# Mutations at the interface of a nanobody and a glycosyltransferase

The nanobody covers a surface made mostly of loops, with adjoining helix residues, on a glycosyltransferase from Ligilactobacillus saerimneri. This patch presents histidine and proline rings, polar side chains and exposed backbone.

Target, possibly one domain of the enzyme: MENTLVSAIITTYGRPFSLVKRAIDSVLHQTYPHIELILVDDNGKNSSLHAKLLHQVTATFGAHVKYLSNTHNQGGQFSRNRGFWESRSEFVAFLDDDDVWLPNKIATQLQFFTNQDIGLVSCWGGRL

Starting binder: EVQLVESGGGLVQAGGSLRLSCVASGITVEDSVIAWYRQPPGNERDWVATINPYAIGYADSVKGRFTVSRDNAKNTLYLQMNSLEPEDTATYYCWDRFSNIWGQGTLVTVSS

Predicted complex (target, then binder):
């Protein structure tokens, strides 16, 4: 449990960097350290918002964020599924681009799942 | 450049206490996400505890026995280890998440 990798998946569409940054920061500031952060940008590769967001996220966070770009807008469910399939971890948690996680969310939820003998991923609810 | 230097390790009997220090330079501990890890002999590094600007989190194996604190004026983190057990024997490291820099480590040996 203490070394279990968790994939945090943020999907984003039509949001300014300030909101996306707030969501990313809440993941990177988790007290649980073994988190892979995946951002799925659903704005479409040809959109000006995609170009700007990709630049801002890369410049601010570098390799701490795995950036995935959808070719065109495909919706939230498609984007969550893409993030899930790109993850390589046993546990997956979803975060909306306009929301934030409390600092101990992942640490707390991993303890709950391990203690309940529920080792399955709670990826579909975004609740970990 | 970011540097982390651990100290305070040593030999202690089971049930005893020890306080480790992690002195940082190149970052401000108050604004950082810094974790304590330990590497038991012949094993991988295990997460122990993390402090960030908002909260402190602990691994289940140390909850209630270990406490993290910081002294912002000295840019230093502390790990207070109480009720030590032989299983706590390890080299203890601090790690800065954003720079991915590790300290050199300080050895803690808990004898029965």
């Amino acid at each position: 449990m203490e070394n279990t990798l968790v994939s945090a998946i943020i999907t984003t569409y039509g949001r300014p960097f300030s909101l996306v940054k707030r969501a990313i920061d809440s993941v990177l500031h988790q007290t649980y350290p073994h988190i892979e952060l995946i951002l799925v940008d659903d704005n479409g590769k040809n959109s000006s918002l995609h170009a700007k967001l990709l630049h801002q996220v890369t410049a601010t966070f570098g390799a701490h964020v795995k950036y995935l770009s959808n070719t065109h807008n495909q919706g939230g469910q498609f984007s969550r599924n893409r993030g899930f399939w790109e993850s390589r971890s046993e546990f997956v948690a979803f975060l909306d681009d306009d929301d934030v996680w409390l600092p101990n969310k992942i640490a707390t939820q991993l303890q709950f799942f391990t203690n309940q003998d529920i080792g399955l991923v709670s990826c579909w609810g975004g609740r970990l | 450049e970011v540097q982390l230097v651990e100290s305070g390790g040593g030999l202690v009997q089971a049930g005893g206490s020890l306080r480790l220090s992690c002195v940082a330079s190149g970052i401000t501990v108050e604004d950082s996400v810094i974790a304590w890890y330990r590497q038991p002999p012949g094993n991988e590094r295990d997460w122990v505890a993390t402090i960030n600007p908002y909260a402190i989190g602990y691994a289940d194996s140390v909850k209630g026995r270990f406490t993290v604190s910081r002294d912002n004026a000295k840019n230093t983190l502390y790990l207070q280890m109480n009720s030590l057990e032989p299983e706590d024997t390890a080299t203890y490291y601090c790690w800065d998440r954003f720079s991915n820099i590790w300290g050199q480590g300080t050895l803690v040996t808990v004898s029965s």

Numbering is sequential along each chain and follows no antibody scheme. All structures and effects come from comparing computed models, not from measurements. Each step mutates the parent, the best binder so far.

## Step 1: I to T at position 56

This CDR2 mutation is predicted to leave binding about the same. Both residues hydrogen-bond to target N104 through the backbone, a contact that needs no particular side chain. The parent keeps I56.

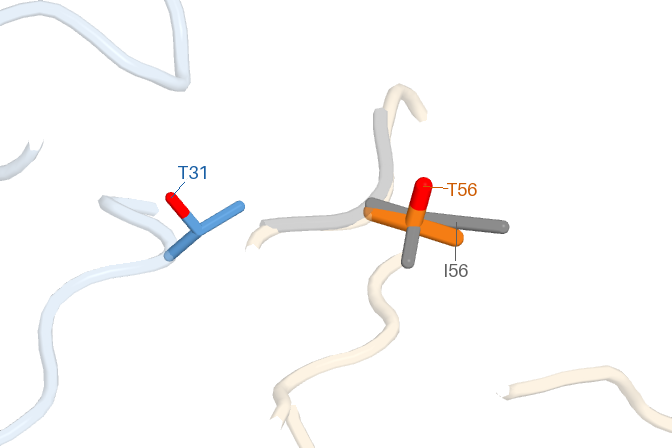
I to T at position 56 beside target T31, with the old side chain gray, the new one orange and the target blue. Each close-up shows one of several predicted models, with close polar atoms joined by dashes; the text counts only contacts that most of the models share.

## Step 2: G to L at position 57

Leucine here is expected to reduce affinity sharply. Binder G57 only grazes target T31 and N104, and the mutant cannot be placed reliably. There is probably too little room for leucine, and glycine stays.

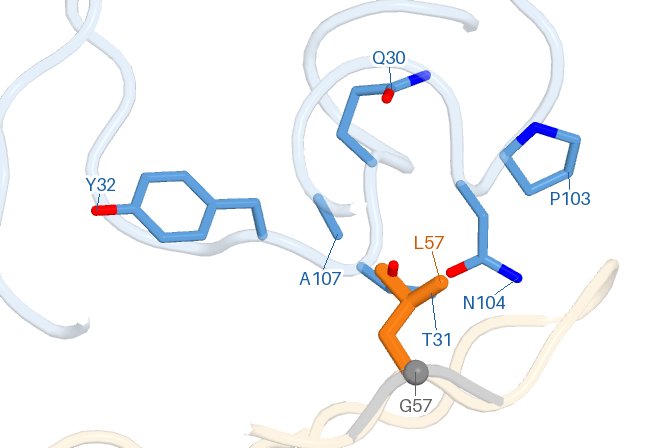
G to L at position 57, overlaid on the parent's pose, near target T31 and N104.

## Step 3: T to N at position 50

With asparagine, the modelled interaction gets much weaker. Binder T50, in CDR2, rests against target T31 and hydrogen-bonds to its backbone. The mutant's pose is uncertain, but asparagine, though also polar, may lack the branched shape needed to do both. T50 remains.

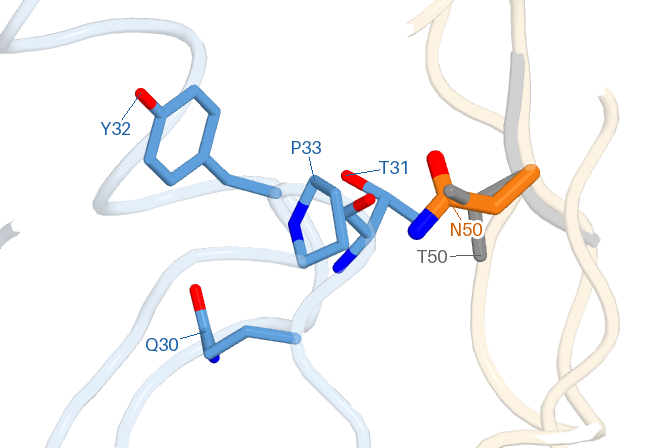
T to N at position 50, overlaid on the parent's pose, near target T31 and P33.

## Step 4: A to S at position 55

Serine is predicted to weaken binding and is not kept. The methyl group of binder A55 lies against target P103, whereas the mutant has no dependable pose. A hydroxyl may suit that nonpolar ring less well.

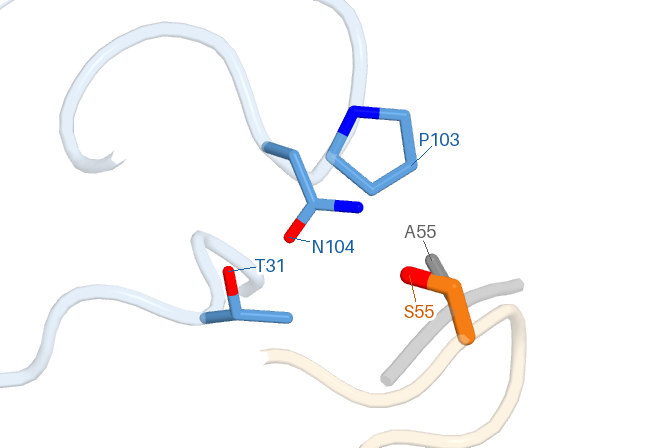
A to S at position 55 near target T31, P103 and N104.

## Step 5: N to S at position 52, A to N at position 55, R to L at position 97

Together, these mutations are expected to reduce affinity greatly, and all are dropped. In the parent, N52 hydrogen-bonds to the backbone of target H29, A55 touches target P103, and R97 of CDR3 bonds to the backbone of target L28 and P33. Leucine's side chain cannot make such bonds, but the pose is unresolved and no single mutation can be blamed.

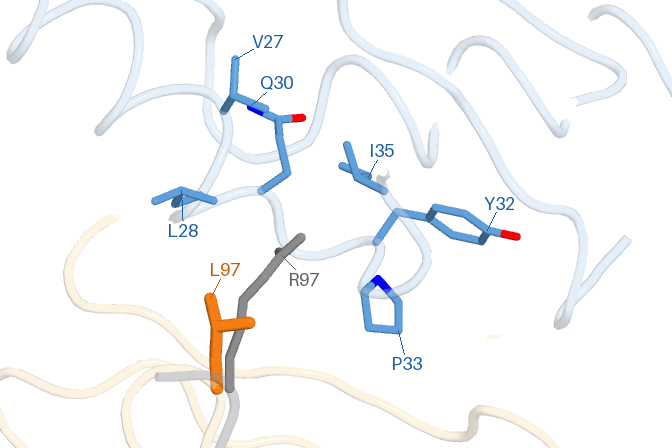
R to L at position 97, overlaid on the parent's pose, near target L28 and P33.

## Step 6: F to S at position 98

The modelled interaction gets weaker with serine. Binder F98, in CDR3, lies against target L28 and H29 and makes a backbone hydrogen bond to target H64. The mutant's contacts are uncertain, but serine is probably too small and polar to replace the ring. F98 stays.

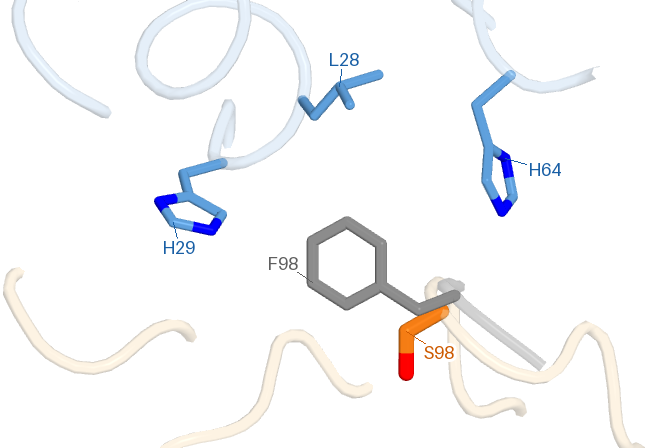
F to S at position 98 near target L28, H29 and H64.

## Step 7: I to P at position 56

Proline is predicted to strengthen binding, and this variant becomes the parent. The backbone hydrogen bond to target N104 persists, so the contacts do not explain the gain. Proline may stiffen CDR2 in a suitable shape.

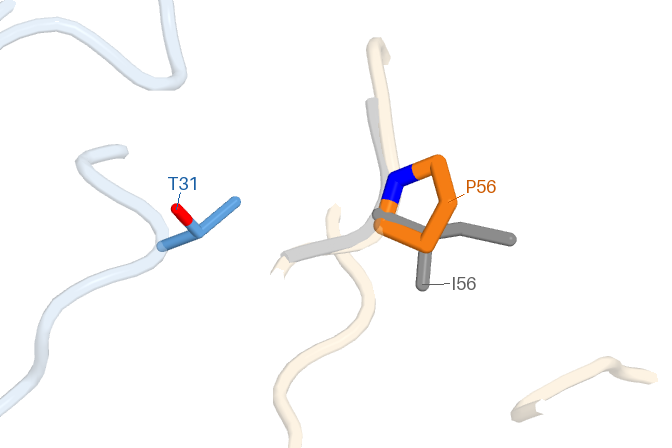
I to P at position 56 beside target T31.

## Step 8: Y to T at position 54, P to T at position 56, N to E at position 100

This combination is expected to enhance affinity, and all three mutations are carried forward. Binder Y54 leans on target H29 and P103, whereas the smaller threonine only brushes the latter. Position 56 keeps its backbone bond to target N104. Binder N100 has no steady contact, but glutamate reaches target H64. That added contact may help, although no mutation is isolated here.

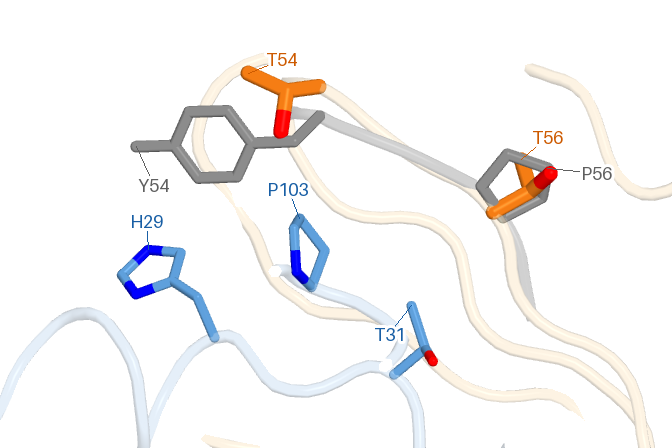
Y to T at position 54 and P to T at position 56 near target H29, T31 and P103.

## Step 9: T to I at position 50, T to V at position 56, Y to F at position 58

The modelled interaction gets far weaker with these three, so the parent stands. Each removes a hydroxyl, and no reliable pose emerges. Binder T56 and Y58 bond through the backbone to target N104 and Q111, respectively, so the side-chain bond from binder T50 to target T31 seems the likeliest loss.

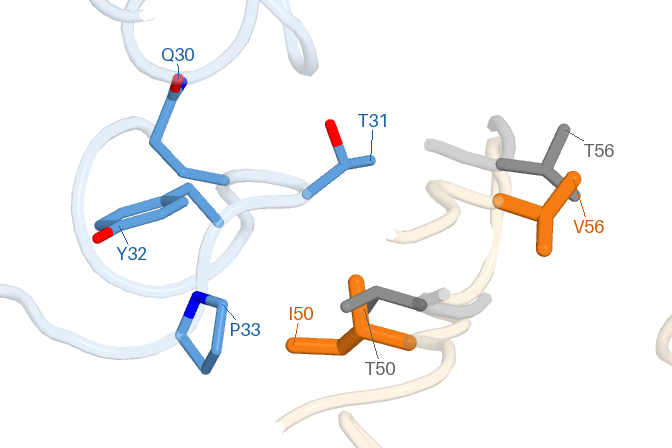
T to I at position 50 and T to V at position 56 near target T31 and P33.

## Step 10: I to V at position 34, F to R at position 98, E to P at position 100

This set is predicted to weaken binding severely and is discarded. In the parent, I34 has no steady target contact, F98 covers target L28 and H29, and E100 meets target H64. The mutant's placement is uncertain. Exchanging a ring for a charge, or bending CDR3 with proline, could each contribute.

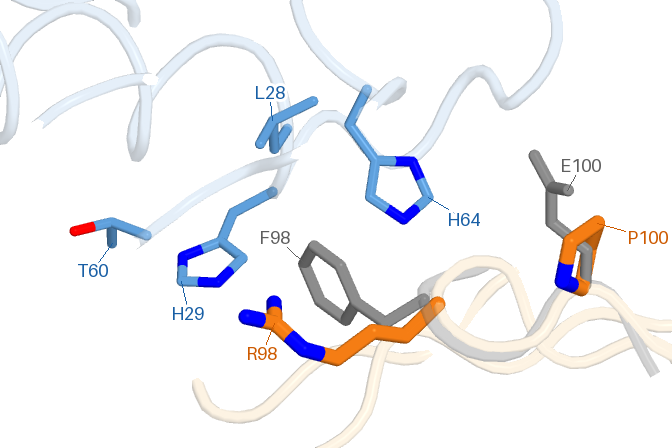
F to R at position 98 and E to P at position 100 near target L28, H29 and H64.

## Step 11: E to R at position 100

Expected affinity is essentially unchanged with arginine, so E100 stays. Both residues touch target H64, and arginine adds hydrogen bonds to it and to the backbone of target A63. A like-charge approach between binder D46 and target E2 also disappears. The contacts do not explain why these apparent gains bring no benefit.

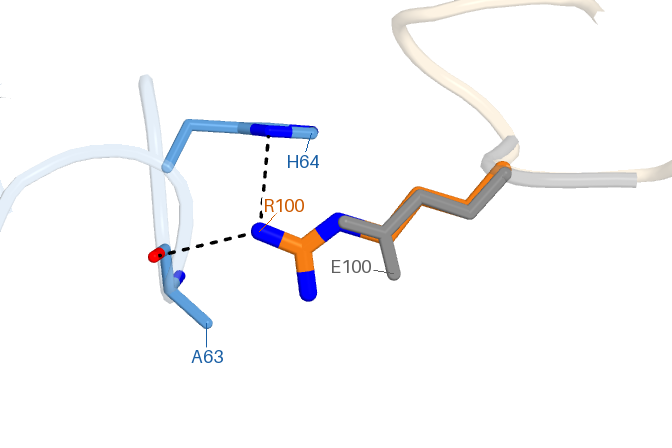
E to R at position 100 beside target A63 and H64.

## Step 12: R to M at position 97

Methionine is expected to reduce affinity greatly, and R97 is retained. Arginine lies along target L28 and donates hydrogen bonds to the target backbone there and at P33. Methionine, which yields no trustworthy pose, is also long but has no side-chain donor, suggesting that those bonds matter.

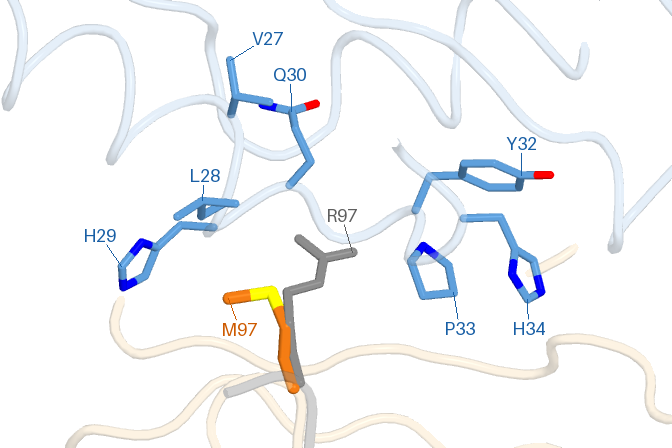
R to M at position 97, overlaid on the parent's pose, near target L28 and P33.

## Step 13: V to I at position 33

This CDR1 mutation is predicted to weaken binding, so V33 stays. Both side chains touch target H29, but in the mutant, binder F98 leaves that histidine and settles against target H64. The extra carbon may crowd the phenyl ring aside.

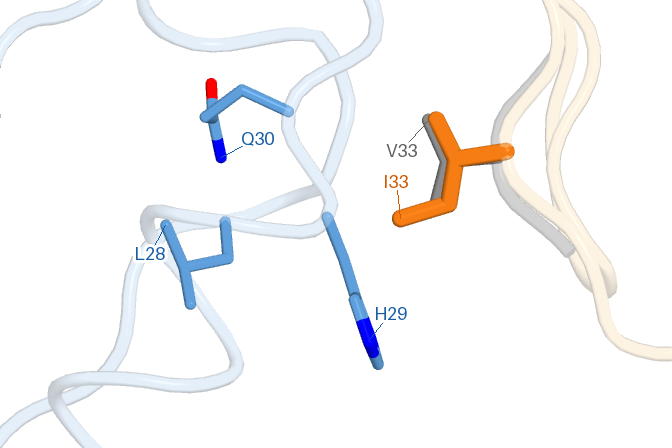
V to I at position 33 near target L28, H29 and Q30.

## Step 14: T to I at position 50

With isoleucine alone, the modelled interaction gets much weaker, and the parent is unchanged. The pose is unresolved, but isoleucine keeps threonine's branching while adding bulk and losing the hydroxyl that bonds to target T31. This mutation could by itself account for step 9.

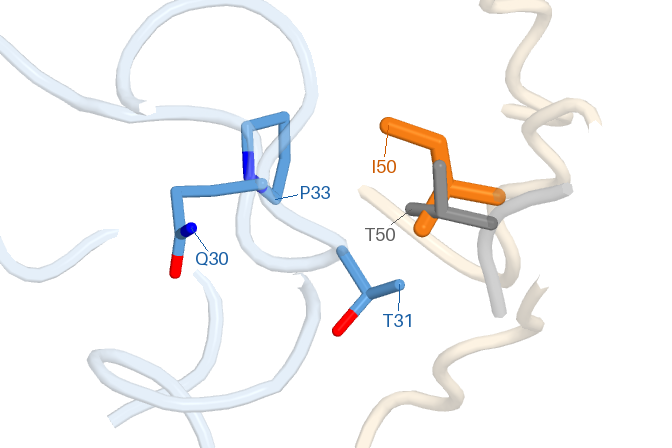
T to I at position 50 near target Q30, T31 and P33.

## Step 15: G to Y at position 57

Tyrosine is predicted to weaken binding drastically and is not adopted. Glycine sits lightly against target T31 and N104, while the mutant finds no clear placement. As with leucine, crowding is the likely cause.

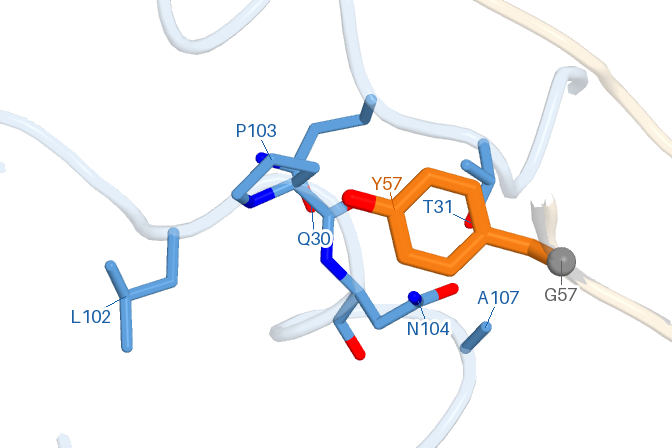
G to Y at position 57, overlaid on the parent's pose, near target T31, P103 and N104.

## Step 16: N to T at position 52

Threonine is expected to enhance affinity and joins the parent. Asparagine's hydrogen bond to the backbone of target H29 is lost, and threonine only skims target H29 and T31. The contacts leave the gain unexplained, though a compact, branched residue may favor the shape of CDR2.

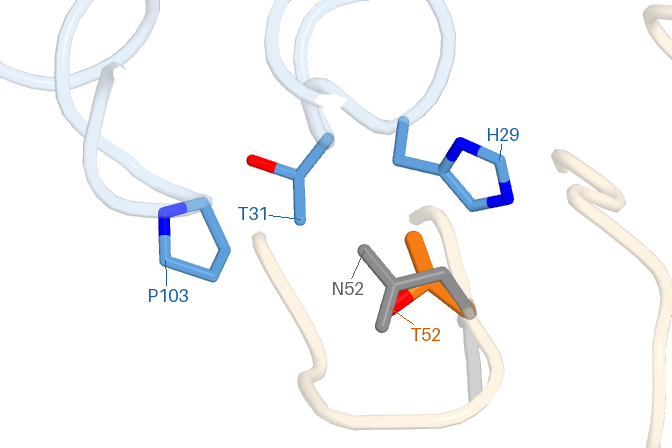
N to T at position 52 near target H29, T31 and P103.

## Step 17: T to K at position 50, A to V at position 55, R to K at position 97

The modelled interaction gets far weaker with this trio, and none is kept. The mutations alter the side chains facing target T31, P103, L28 and P33, and leave no credible pose. At position 97, lysine preserves charge but lacks arginine's broad array of donors. Its share of the loss is unknown.

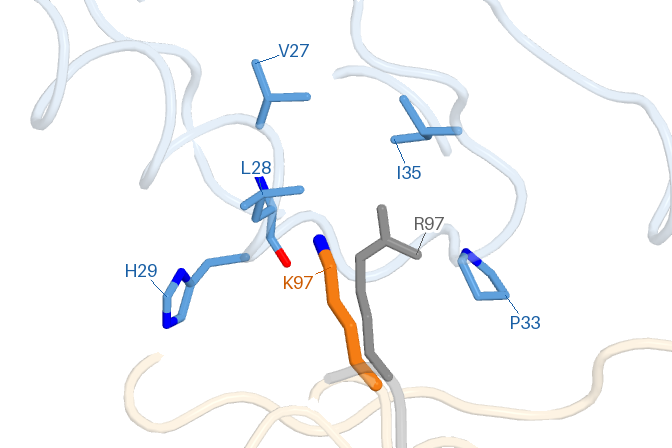
R to K at position 97, overlaid on the parent's pose, near target L28 and P33.

## Step 18: V to I at position 33, T to N at position 52, E to R at position 100

Combined, these are predicted to weaken binding greatly, and the parent stands. Binder I33 still touches target H29, N52 regains its bond to that residue's backbone, and R100 hydrogen-bonds to target H64. However, binder P53 loses contact with target H29. The separate disadvantages of I33 and N52 may add up around this histidine.

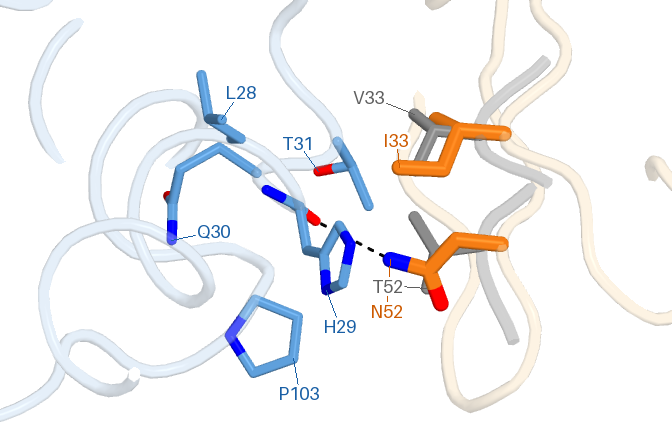
V to I at position 33 and T to N at position 52 near target H29 and T31.

## The resulting design and what the target favors

The best design comes from step 16 and is predicted to bind far more strongly than the start, with a confidently modelled interface. It carries N to T at position 52, Y to T at position 54, I to T at position 56 and N to E at position 100.

Final binder: EVQLVESGGGLVQAGGSLRLSCVASGITVEDSVIAWYRQPPGNERDWVATITPTATGYADSVKGRFTVSRDNAKNTLYLQMNSLEPEDTATYYCWDRFSEIWGQGTLVTVSS

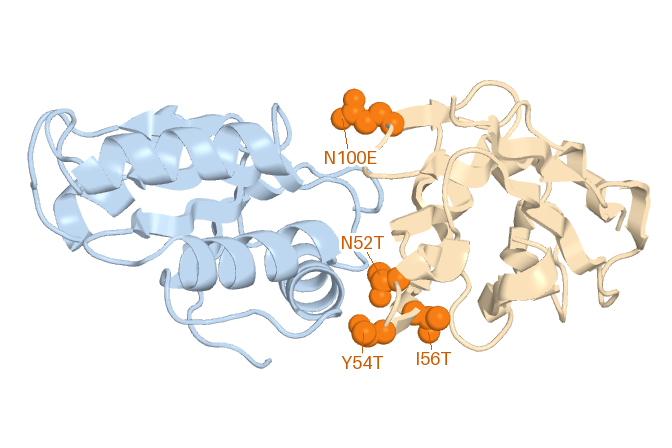
The final complex, with the target pale blue, the binder pale orange and side chains that differ from the start as orange spheres.

The predictions favor hydrogen bonds to the target's exposed backbone from a compact hydroxyl at binder T50 and a guanidinium group at R97. Around these, they favor aromatic F98 over target L28 and H29, valine at position 33, and small, nonpolar A55 against target P103. Binder Y37, W47 and W95 also contact target P33, but their roles are untested.

Threonine is preferred to asparagine at binder position 52, despite the lost hydrogen bond. Positions 56 and 100 accept varied side chains, and position 54 need not be aromatic. The changes to avoid are replacing T50 or R97, removing the ring of F98, making position 55 polar, and adding bulk at G57 or V33.